Q: A phenylalanine on a helix near the C terminus stands out in this site, with both chains of an antibody Fv against it. The target is a bacterial GIY-YIG domain-containing protein: MTFAHAFLMRQGYVYILTSKRNGTLYTGVTSDLSHRLYEHQNNRTPGFTTRYGVKTLVWFETYDLVTDAIAREKTIKNWPRAWKIKLIEDLNPAWDDIAHFLL

The starting Fv is: VH: QVQLVQSGAEVKKPGASVKVSCKASGYTFTDFYINWMRQAPGQGLEWMGWIDAYNGKATYADKFQGRVTFTLDTSISTAYMELSRLRSDDTAVYYCARSPRSINLLQYWGQGTLVTVSS VL: DVVMTQSPLSLPVTLGQPASISCRSSQSLVDSFGKNLLHWYLQKPGQSPQLLIYLASYLNSGVPDRFSGSGSGTDFTLKISRVEAEDVGVYYCMQNLQKPYTFGQGTKLEIK

Folding the sequences together gives this model.
Amino acid sequence: MTFAHAFLMRQGYVYILTSKRNGTLYTGVTSDLSHRLYEHQNNRTPGFTTRYGVKTLVWFETYDLVTDAIAREKTIKNWPRAWKIKLIEDLNPAWDDIAHFLL
Amino acid sequence: QVQLVQSGAEVKKPGASVKVSCKASGYTFTDFYINWMRQAPGQGLEWMGWIDAYNGKATYADKFQGRVTFTLDTSISTAYMELSRLRSDDTAVYYCARSPRSINLLQYWGQGTLVTVSS
Amino acid sequence: DVVMTQSPLSLPVTLGQPASISCRSSQSLVDSFGKNLLHWYLQKPGQSPQLLIYLASYLNSGVPDRFSGSGSGTDFTLKISRVEAEDVGVYYCMQNLQKPYTFGQGTKLEIK
């Protein structure tokens, strides 16, 4: 794997925000998770997350290709709430804000 | 609660292959990567690669490309590492470890499997 | 490959005294988010490695606060403020910025 090959890859992120432990959940996908979190935390994204205060990053996954992240997001979005909670808790049982893990 | 249990020690002759298993419990197996490392006697740790437990896609360190194969049996939450054309310098303890897809933090490790390659 | 160089390789310490271990990488470990992808592991005798510190300075759950990590870029340090008998083992730094992921040679901490 060359450095130039890795640099040309477009990463995608699928993520879950919450309002609080076991609170309102939002599933999203982006190619720039740091910027997207800034938008959510500063109420710059109109709609659901701003209306319900859903700002805390509790779970995310990284994909080499953004198209794989989009497919994963569509799958998770349609899951029962209990499945989303298990997904979060397998990674983050304390529901800590994990924005500090961003790569 | 998260536990990775590896198969027992093996003694092999040069030129043979070995297949080490890693059975996972306490979490949703398909949501994480399984990494493989080895440690020769008295030596440091060496990363061999990983496998995505969801889709079965493997990434191998260049040194092992062509000799190592990672596989899965998701029905029993088990990952496998097979190393072929064994040499005496493949004698090592082999470890599996779980990592999340977000950051490759090797927080949960198996107990290790000693593979001895001798004539 | 990113070469990880630890110093010292052998560290005899008197119980209750501080210890310090250095790790230097052959290239910067800072990712596009400004995070140092440098982690510290302890392998106690006869055991699997265990994660102590991640992202250079964050303590893993259950790790005593006498452990700390610092550094950035290419130079990193793990410190133990007061060494206890349970701290004996081999300490490894590890980078996961570039594949293959690589470990330092290890620092064997012993009670003298």
């Amino acid at each position: 794997m060359t450095f130039a090959h890795a640099f040309l890859m477009r990463q995608g992120y699928v993520y879950i925000l919450t309002s609080k432990r076991n609170g309102t959940l939002y599933t999203g996908v982006t190619s720039d998770l740091s910027h997207r979190l800034y938008e959510h935390q500063n109420n710059r994204t109109p709609g659901f997350t701003t209306r319900y205060g859903v700002k805390t990053l509790v779970w995310f996954e990284t994909y080499d290709l953004v198209t794989d992240a989009i497919a994963r997001e569509k799958t998770i979005k349609n899951w029962p709430r209990a499945w989303k909670i298990k997904l979060i808790e397998d990674l983050n049982p304390a529901w800590d804000d994990i924005a500090h893990f961003l790569l | 609660q998260v536990q990775l249990v590896q198969s027992g020690a093996e003694v092999k002759k040069p030129g043979a292959s070995v297949k080490v298993s890693c059975k996972a419990s306490g979490y949703t197996f398909t949501d994480f990567y399984i990494n493989w490392m080895r440690q020769a006697p008295g030596q440091g740790l060496e990363w061999m690669g990983w496998i995505d437990a969801y889709n079965g896609k493997a990434t191998y360190a260049d040194k092992f490309q062509g000799r190592v194969t990672f596989t899965l049996d998701t029905s029993i939450s088990t990952a496998y590492m097979e190393l072929s054309r064994l040499r005496s310098d493949d004698t090592a303890v082999y470890y599996c470890a779980r990592s999340p897809r977000s950051i490759n933090l090797l927080q949960y490790w198996g107990q290790g499997t000693l593979v001895t390659v001798s004539s | 490959d990113v070469v990880m160089t630890q110093s010292p390789l052998s560290l005899p310490v008197t119980l209750g005294q501080p210890a310090s271990i250095s790790c230097r990488s052959s290239q910067s470990l800072v990712d596009s988010f400004g995070k140092n992808l440098l982690h510290w592991y302890l392998q106690k005798p006869g055991q699997s490695p265990q994660l102590l510190i991640y992202l250079a300075s964050y303590l893993n759950s259950g790790v005593p606060d006498r452990f700390s990590g610092s550094g950035s870029g290419t130079d990193f340090t793990l410190k133990i403020s007061r060494v206890e008998a349970e701290d004996v083992g081999v300490y490894y730094c590890m980078q996961n910025l570039q594949k293959p992921y690589t470990f330092g040679q290890g620092t064997k901490l012993e009670i003298k």

How should I read its variants?

A: Structures and outcomes alike are predictions, with no measured affinities behind them. Binder residues carry HC or LC, for heavy or light chain, and are numbered sequentially along each chain. Unprefixed residues are the target's.

Q: The first candidate is LC D31F, at a CDR-L1 aspartate with no stable target contact. What happens?

A: Predicted affinity is lower than for the start. No reliable bound arrangement emerges, so contacts cannot explain the drop.

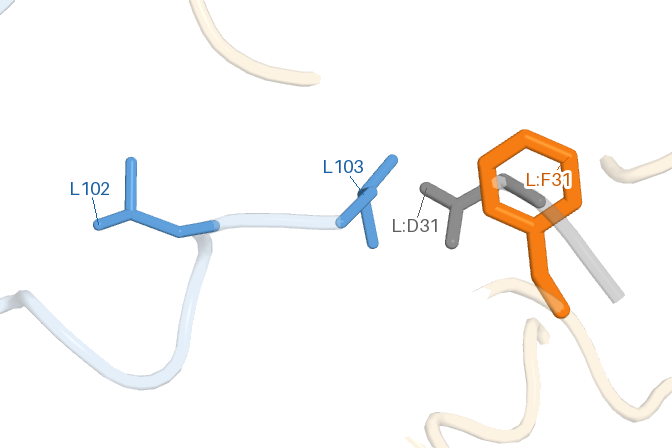
LC D31F is shown near L102 and L103, with the old side chain gray, the new one orange and target residues blue. In every panel, a dashed line is a polar contact in that particular model; only those that persist from model to model count as bonds in the text.

Q: HC I103, in CDR-H3, rests against that phenylalanine, F101. What about HC I103W?

A: Predicted affinity is much lower, and the binding geometry is uncertain. Tryptophan's double ring may be too large for the space.

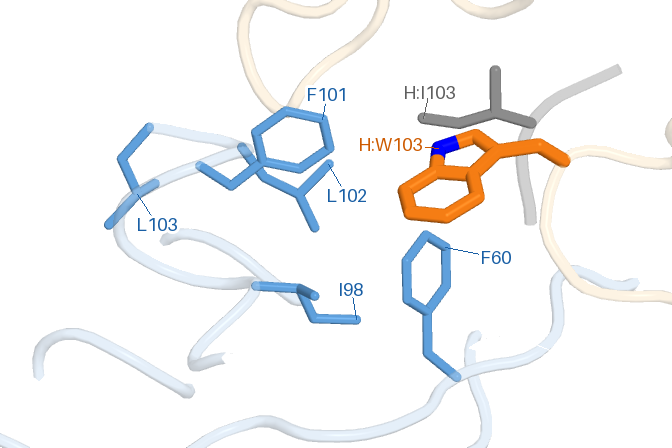
HC I103W is shown with target F60, I98, F101, L102 and L103.

Q: HC P100A replaces a CDR-H3 proline that sits against L91. How does it fare?

A: It has higher predicted affinity and becomes the running best. Alanine only grazes L91, so added contact there is not the reason. Removing the proline's constraint may let the loop settle differently.

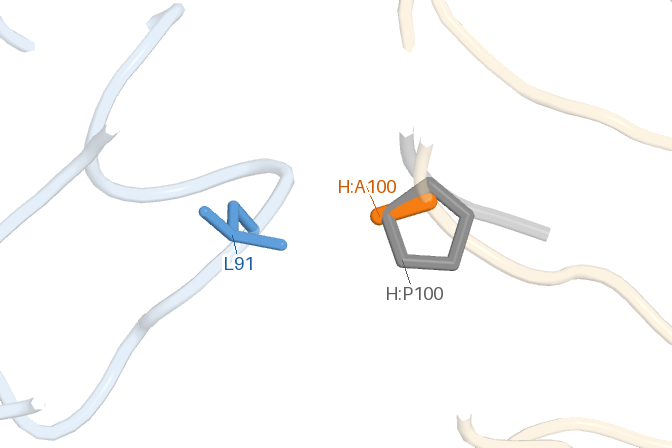
HC P100A appears beside target L91.

Q: Next come HC Y108F, LC Y54L and LC Y58K together. What do those tyrosines touch, and what follows?

A: HC Y108 in CDR-H3 has no lasting contact. Framework residue LC Y54 hydrogen-bonds to H100 and lies against it and F101, while LC Y58 in CDR-L2 leans on H100. Predicted affinity is lower, with no dependable pose. Losing aromatic contact around H100 is a plausible cause, but this candidate cannot separate the mutations.

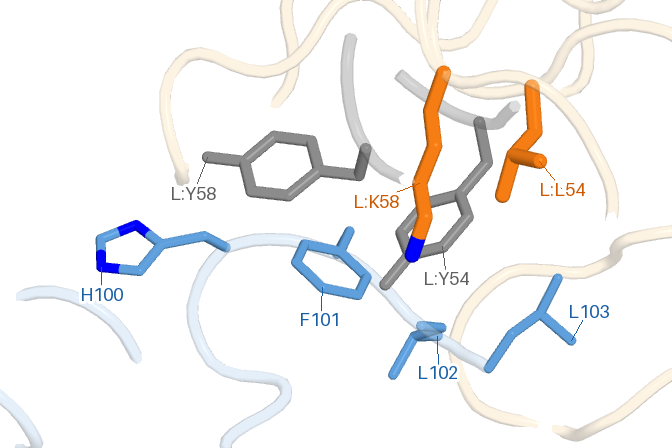
LC Y54L and LC Y58K are drawn with target H100, F101, L102 and L103.

Q: In the running best, HC I103 nestles among F60, L91, I98 and F101. What does HC I103M do?

A: It gives much lower predicted affinity and no convincing placement. Methionine is also hydrophobic, but its longer, flexible chain may fit this patch poorly.

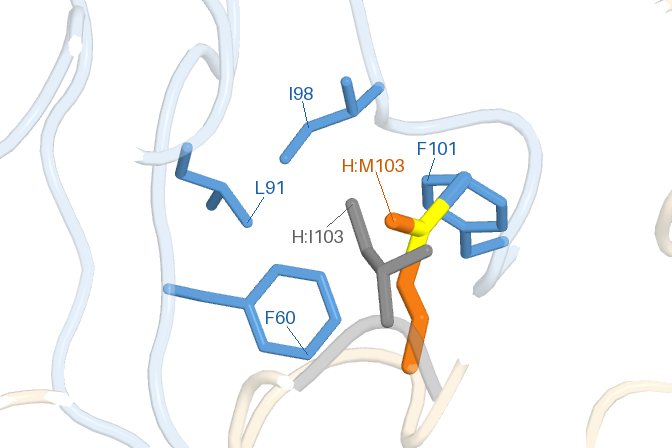
HC I103M sits among target F60, L91, I98 and F101.

Q: Its neighbour HC S102 touches the strand residue F60 and hydrogen-bonds to its backbone. And HC S102W?

A: Predicted affinity is far lower, and the pose is unresolved. Tryptophan removes the hydroxyl and probably crowds the strand.

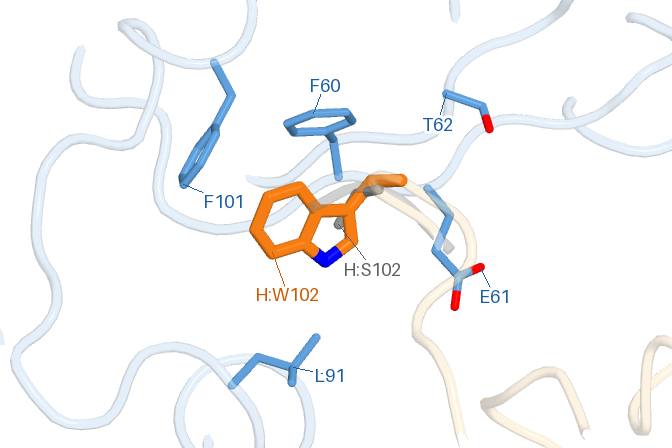
HC S102W is shown with target F60, E61, T62, L91 and F101.

Q: HC T28 in CDR-H1 hydrogen-bonds to the helical D90 through both backbone and side chain. How does HC T28N compare?

A: Its predicted affinity is much lower, without a trustworthy model of the complex. Asparagine can donate hydrogen bonds, but perhaps not from where threonine holds its hydroxyl.

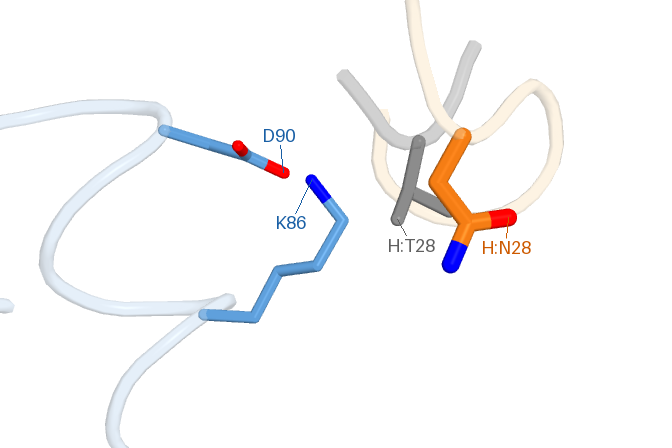
HC T28N appears with target K86 and D90.

Q: Nearby, HC G26 only brushes D90. What comes of HC G26I?

A: Much lower predicted affinity, with the docking left uncertain. So faint a contact explains little, though the loop may need glycine's small size or backbone freedom.

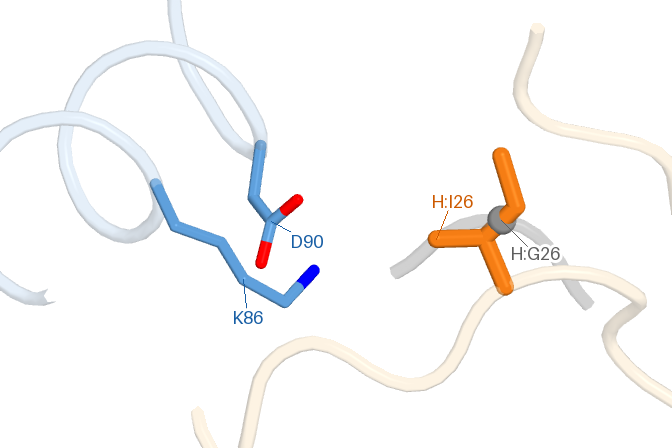
HC G26I is overlaid on the earlier design's pose, near target K86 and D90.

Q: What about LC Y54L alone, replacing the tyrosine on H100 and F101?

A: Predicted affinity is lower. Leucine keeps no regular contact, and HC I103 and HC L105 both lose F101. HC R101 gains a backbone-to-backbone hydrogen bond with T62 and LC K35 meets L102, apparently without making up the loss. The tyrosine's ring and hydroxyl probably help seat both chains on this helix.

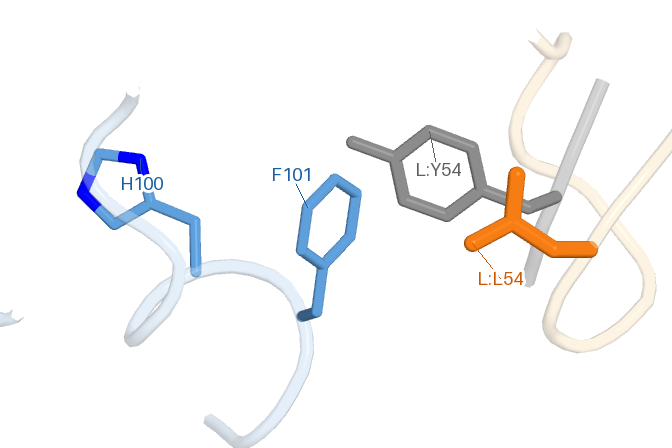
LC Y54L is shown beside target H100 and F101.

Q: Another candidate combines HC R98K, HC R101N and HC I103V. What changes in CDR-H3?

A: Beforehand, HC R98 hydrogen-bonds to the D90 backbone. HC R101 lies along E61, T62 and Y63, its backbone bonding to T62, and HC I103 touches F60, L91, I98 and F101. Predicted affinity is far lower, and no pose is well supported. Shortening these side chains may weaken several contacts at once, but none can be singled out.

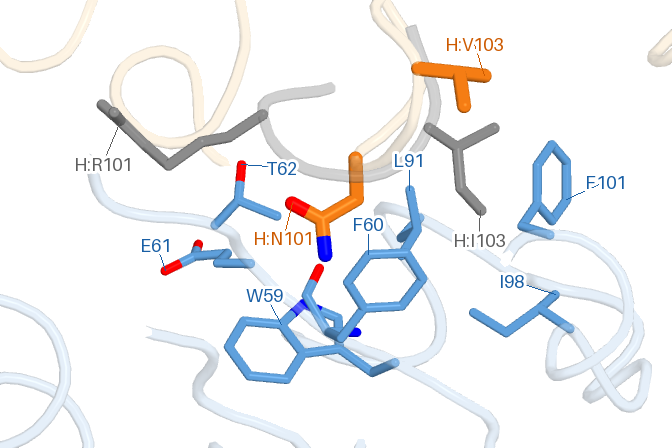
HC R101N and HC I103V are overlaid on the earlier pose, with target W59, F60, E61, T62, L91, I98 and F101.

Q: HC N104, also in CDR-H3, has no consistent target contact. What does HC N104Y bring?

A: Predicted affinity is much higher, and it joins HC P100A in the running best. The tyrosine itself just skims T62. Elsewhere, HC R101 pairs backbones with T62, HC S102 reaches F101 and LC K35 meets L102, while HC F32 loses L91 and HC L105 loses F101. The benefit may be indirect, through the loop's shape.

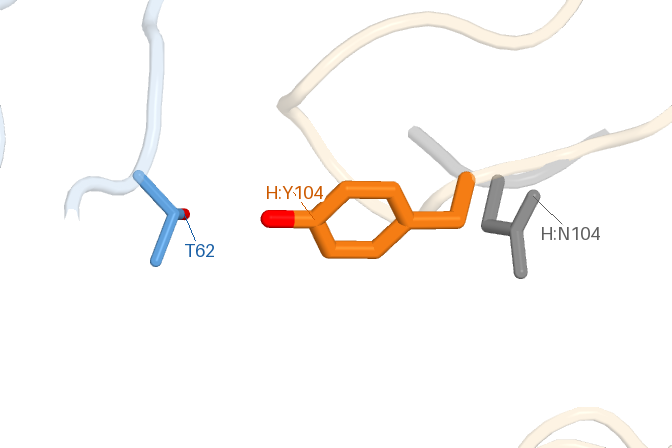
HC N104Y appears beside target T62.

Q: HC A100 has only glancing contact with L91. What if HC A100P restores the proline?

A: Predicted affinity is essentially unchanged, so the running best keeps alanine. Proline rests on L91 again, and HC S102 loses F101. Alanine's earlier advantage seems to depend on the surrounding loop.

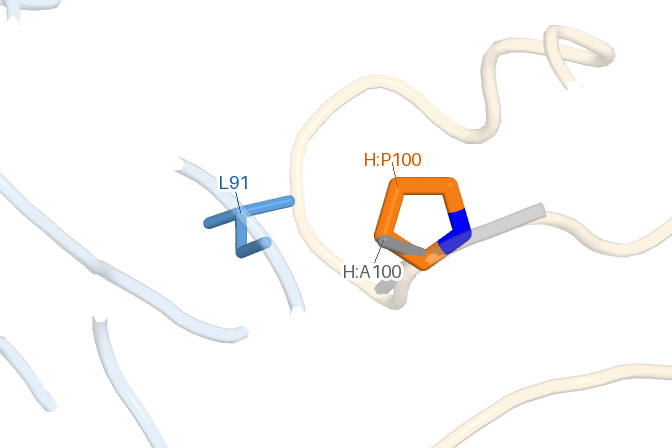
HC A100P is drawn with target L91.

Q: How about HC T28H, at the threonine that hydrogen-bonds to D90?

A: That leaves predicted affinity much lower and the complex poorly defined. As with asparagine, a larger polar group probably cannot reproduce threonine's close fit to the carboxylate.

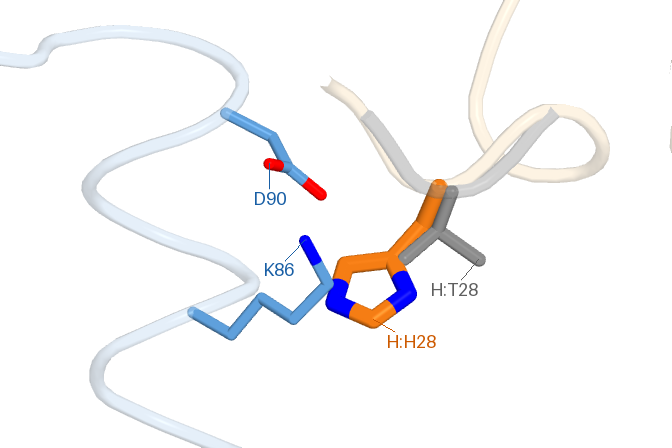
HC T28H is overlaid on the earlier pose beside target K86 and D90.

Q: LC F33 in CDR-L1 touches Y13, S34 and L102. What is the effect of LC F33M?

A: Predicted affinity comes out lower. Methionine retains only L102, and LC K35 loses a hydrogen bond to the L103 backbone. A broad ring likely spans this surface better than a thin chain.

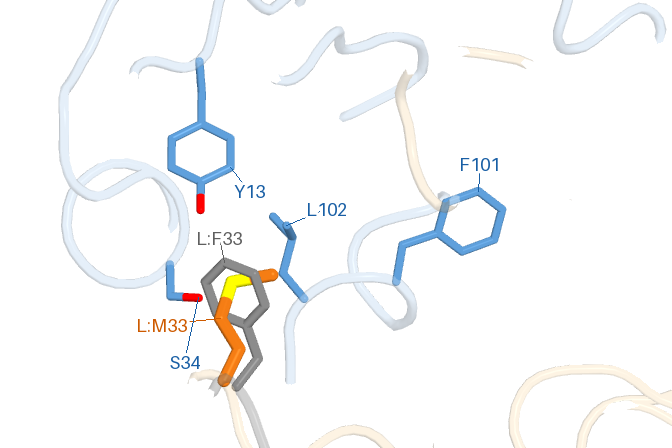
LC F33M is shown with target Y13, S34, F101 and L102.

Q: And HC D31G, HC I103T and LC D31N together?

A: HC D31 in CDR-H1 forms a salt bridge with R72 but sits near the like charges of E61 and D90. HC I103 touches F101, and LC D31 has no settled partner. Predicted affinity is about level, so none is carried forward.

Glycine and asparagine make no persistent contact, while threonine keeps F101. HC F32 regains L91, HC L105 regains F101, HC S102 loses F101, and HC R101 trades its backbone bond to T62 for packing. Lost attraction and relieved repulsion may offset each other, though the effects are not isolated.

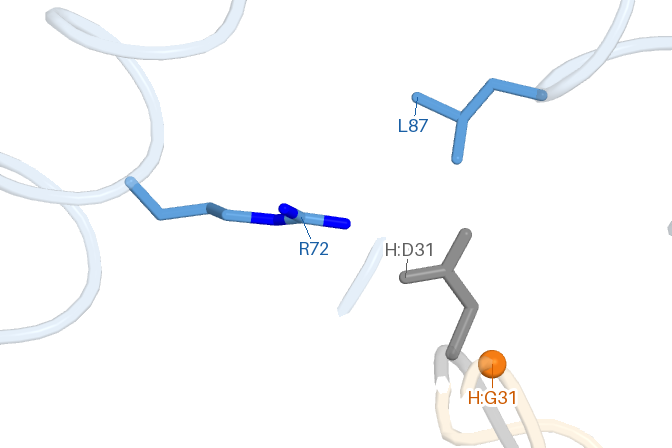
HC D31G appears with target R72 and L87.

Q: What about HC Y54G, HC A100P and HC I103H? The CDR-H2 tyrosine has no stable contact, the alanine grazes L91, and the isoleucine touches F101.

A: Predicted affinity is higher, making this the running best. Glycine makes no regular contact, proline lies against L91, and histidine against F101. HC R101 gains a salt bridge with E61 while nearing the positive R72. HC L105 recovers F101, HC S102 loses it, and LC K35 loses L102. Histidine's compact ring may fit where tryptophan and methionine seem not to, but no single mutation can take the credit.

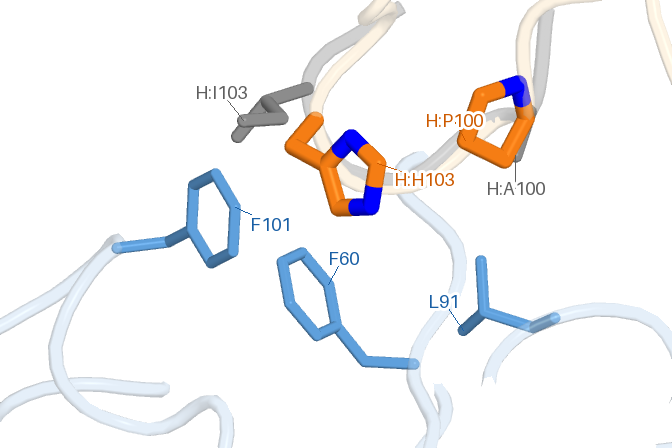
HC I103H and HC A100P are shown with target F60, L91 and F101.

Q: Which design is best overall?

A: That one, with much higher predicted affinity than the start. It carries HC Y54G, HC I103H and HC N104Y, with HC P100 restored: VH: QVQLVQSGAEVKKPGASVKVSCKASGYTFTDFYINWMRQAPGQGLEWMGWIDAGNGKATYADKFQGRVTFTLDTSISTAYMELSRLRSDDTAVYYCARSPRSHYLLQYWGQGTLVTVSS VL: DVVMTQSPLSLPVTLGQPASISCRSSQSLVDSFGKNLLHWYLQKPGQSPQLLIYLASYLNSGVPDRFSGSGSGTDFTLKISRVEAEDVGVYYCMQNLQKPYTFGQGTKLEIK

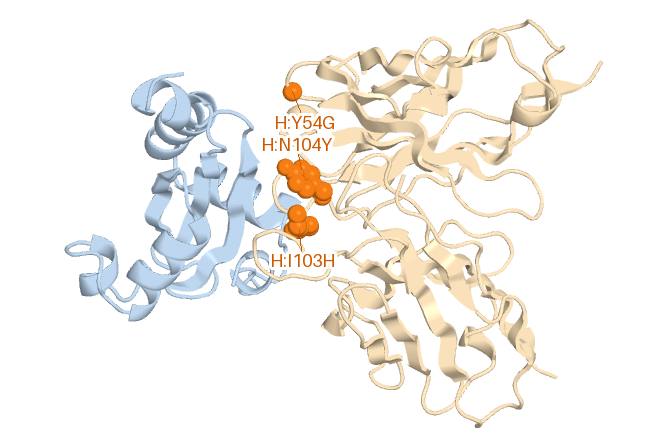
The whole final complex shows the target in pale blue, the binder in pale orange, and side chains differing from the start as orange spheres.

Q: What does this target want from a binder?

A: At D90, the predictions favor threonine at HC 28, with glycine kept at HC 26 and HC R98 bonding to the target backbone. Along the F60 to T62 strand, they favor a small hydrogen-bonding serine at HC 102, with HC R101 pairing backbones and tyrosine at HC 104. Around H100 to L102, they favor the aromatic rings of LC Y54 and LC F33, plus a compact side chain at HC 103: isoleucine, or histidine with its accompanying mutations.

They disfavor tryptophan at HC 102 or 103, methionine at HC 103, larger replacements at HC 26 or 28, phenylalanine at LC 31, and trading those LC rings for aliphatic chains.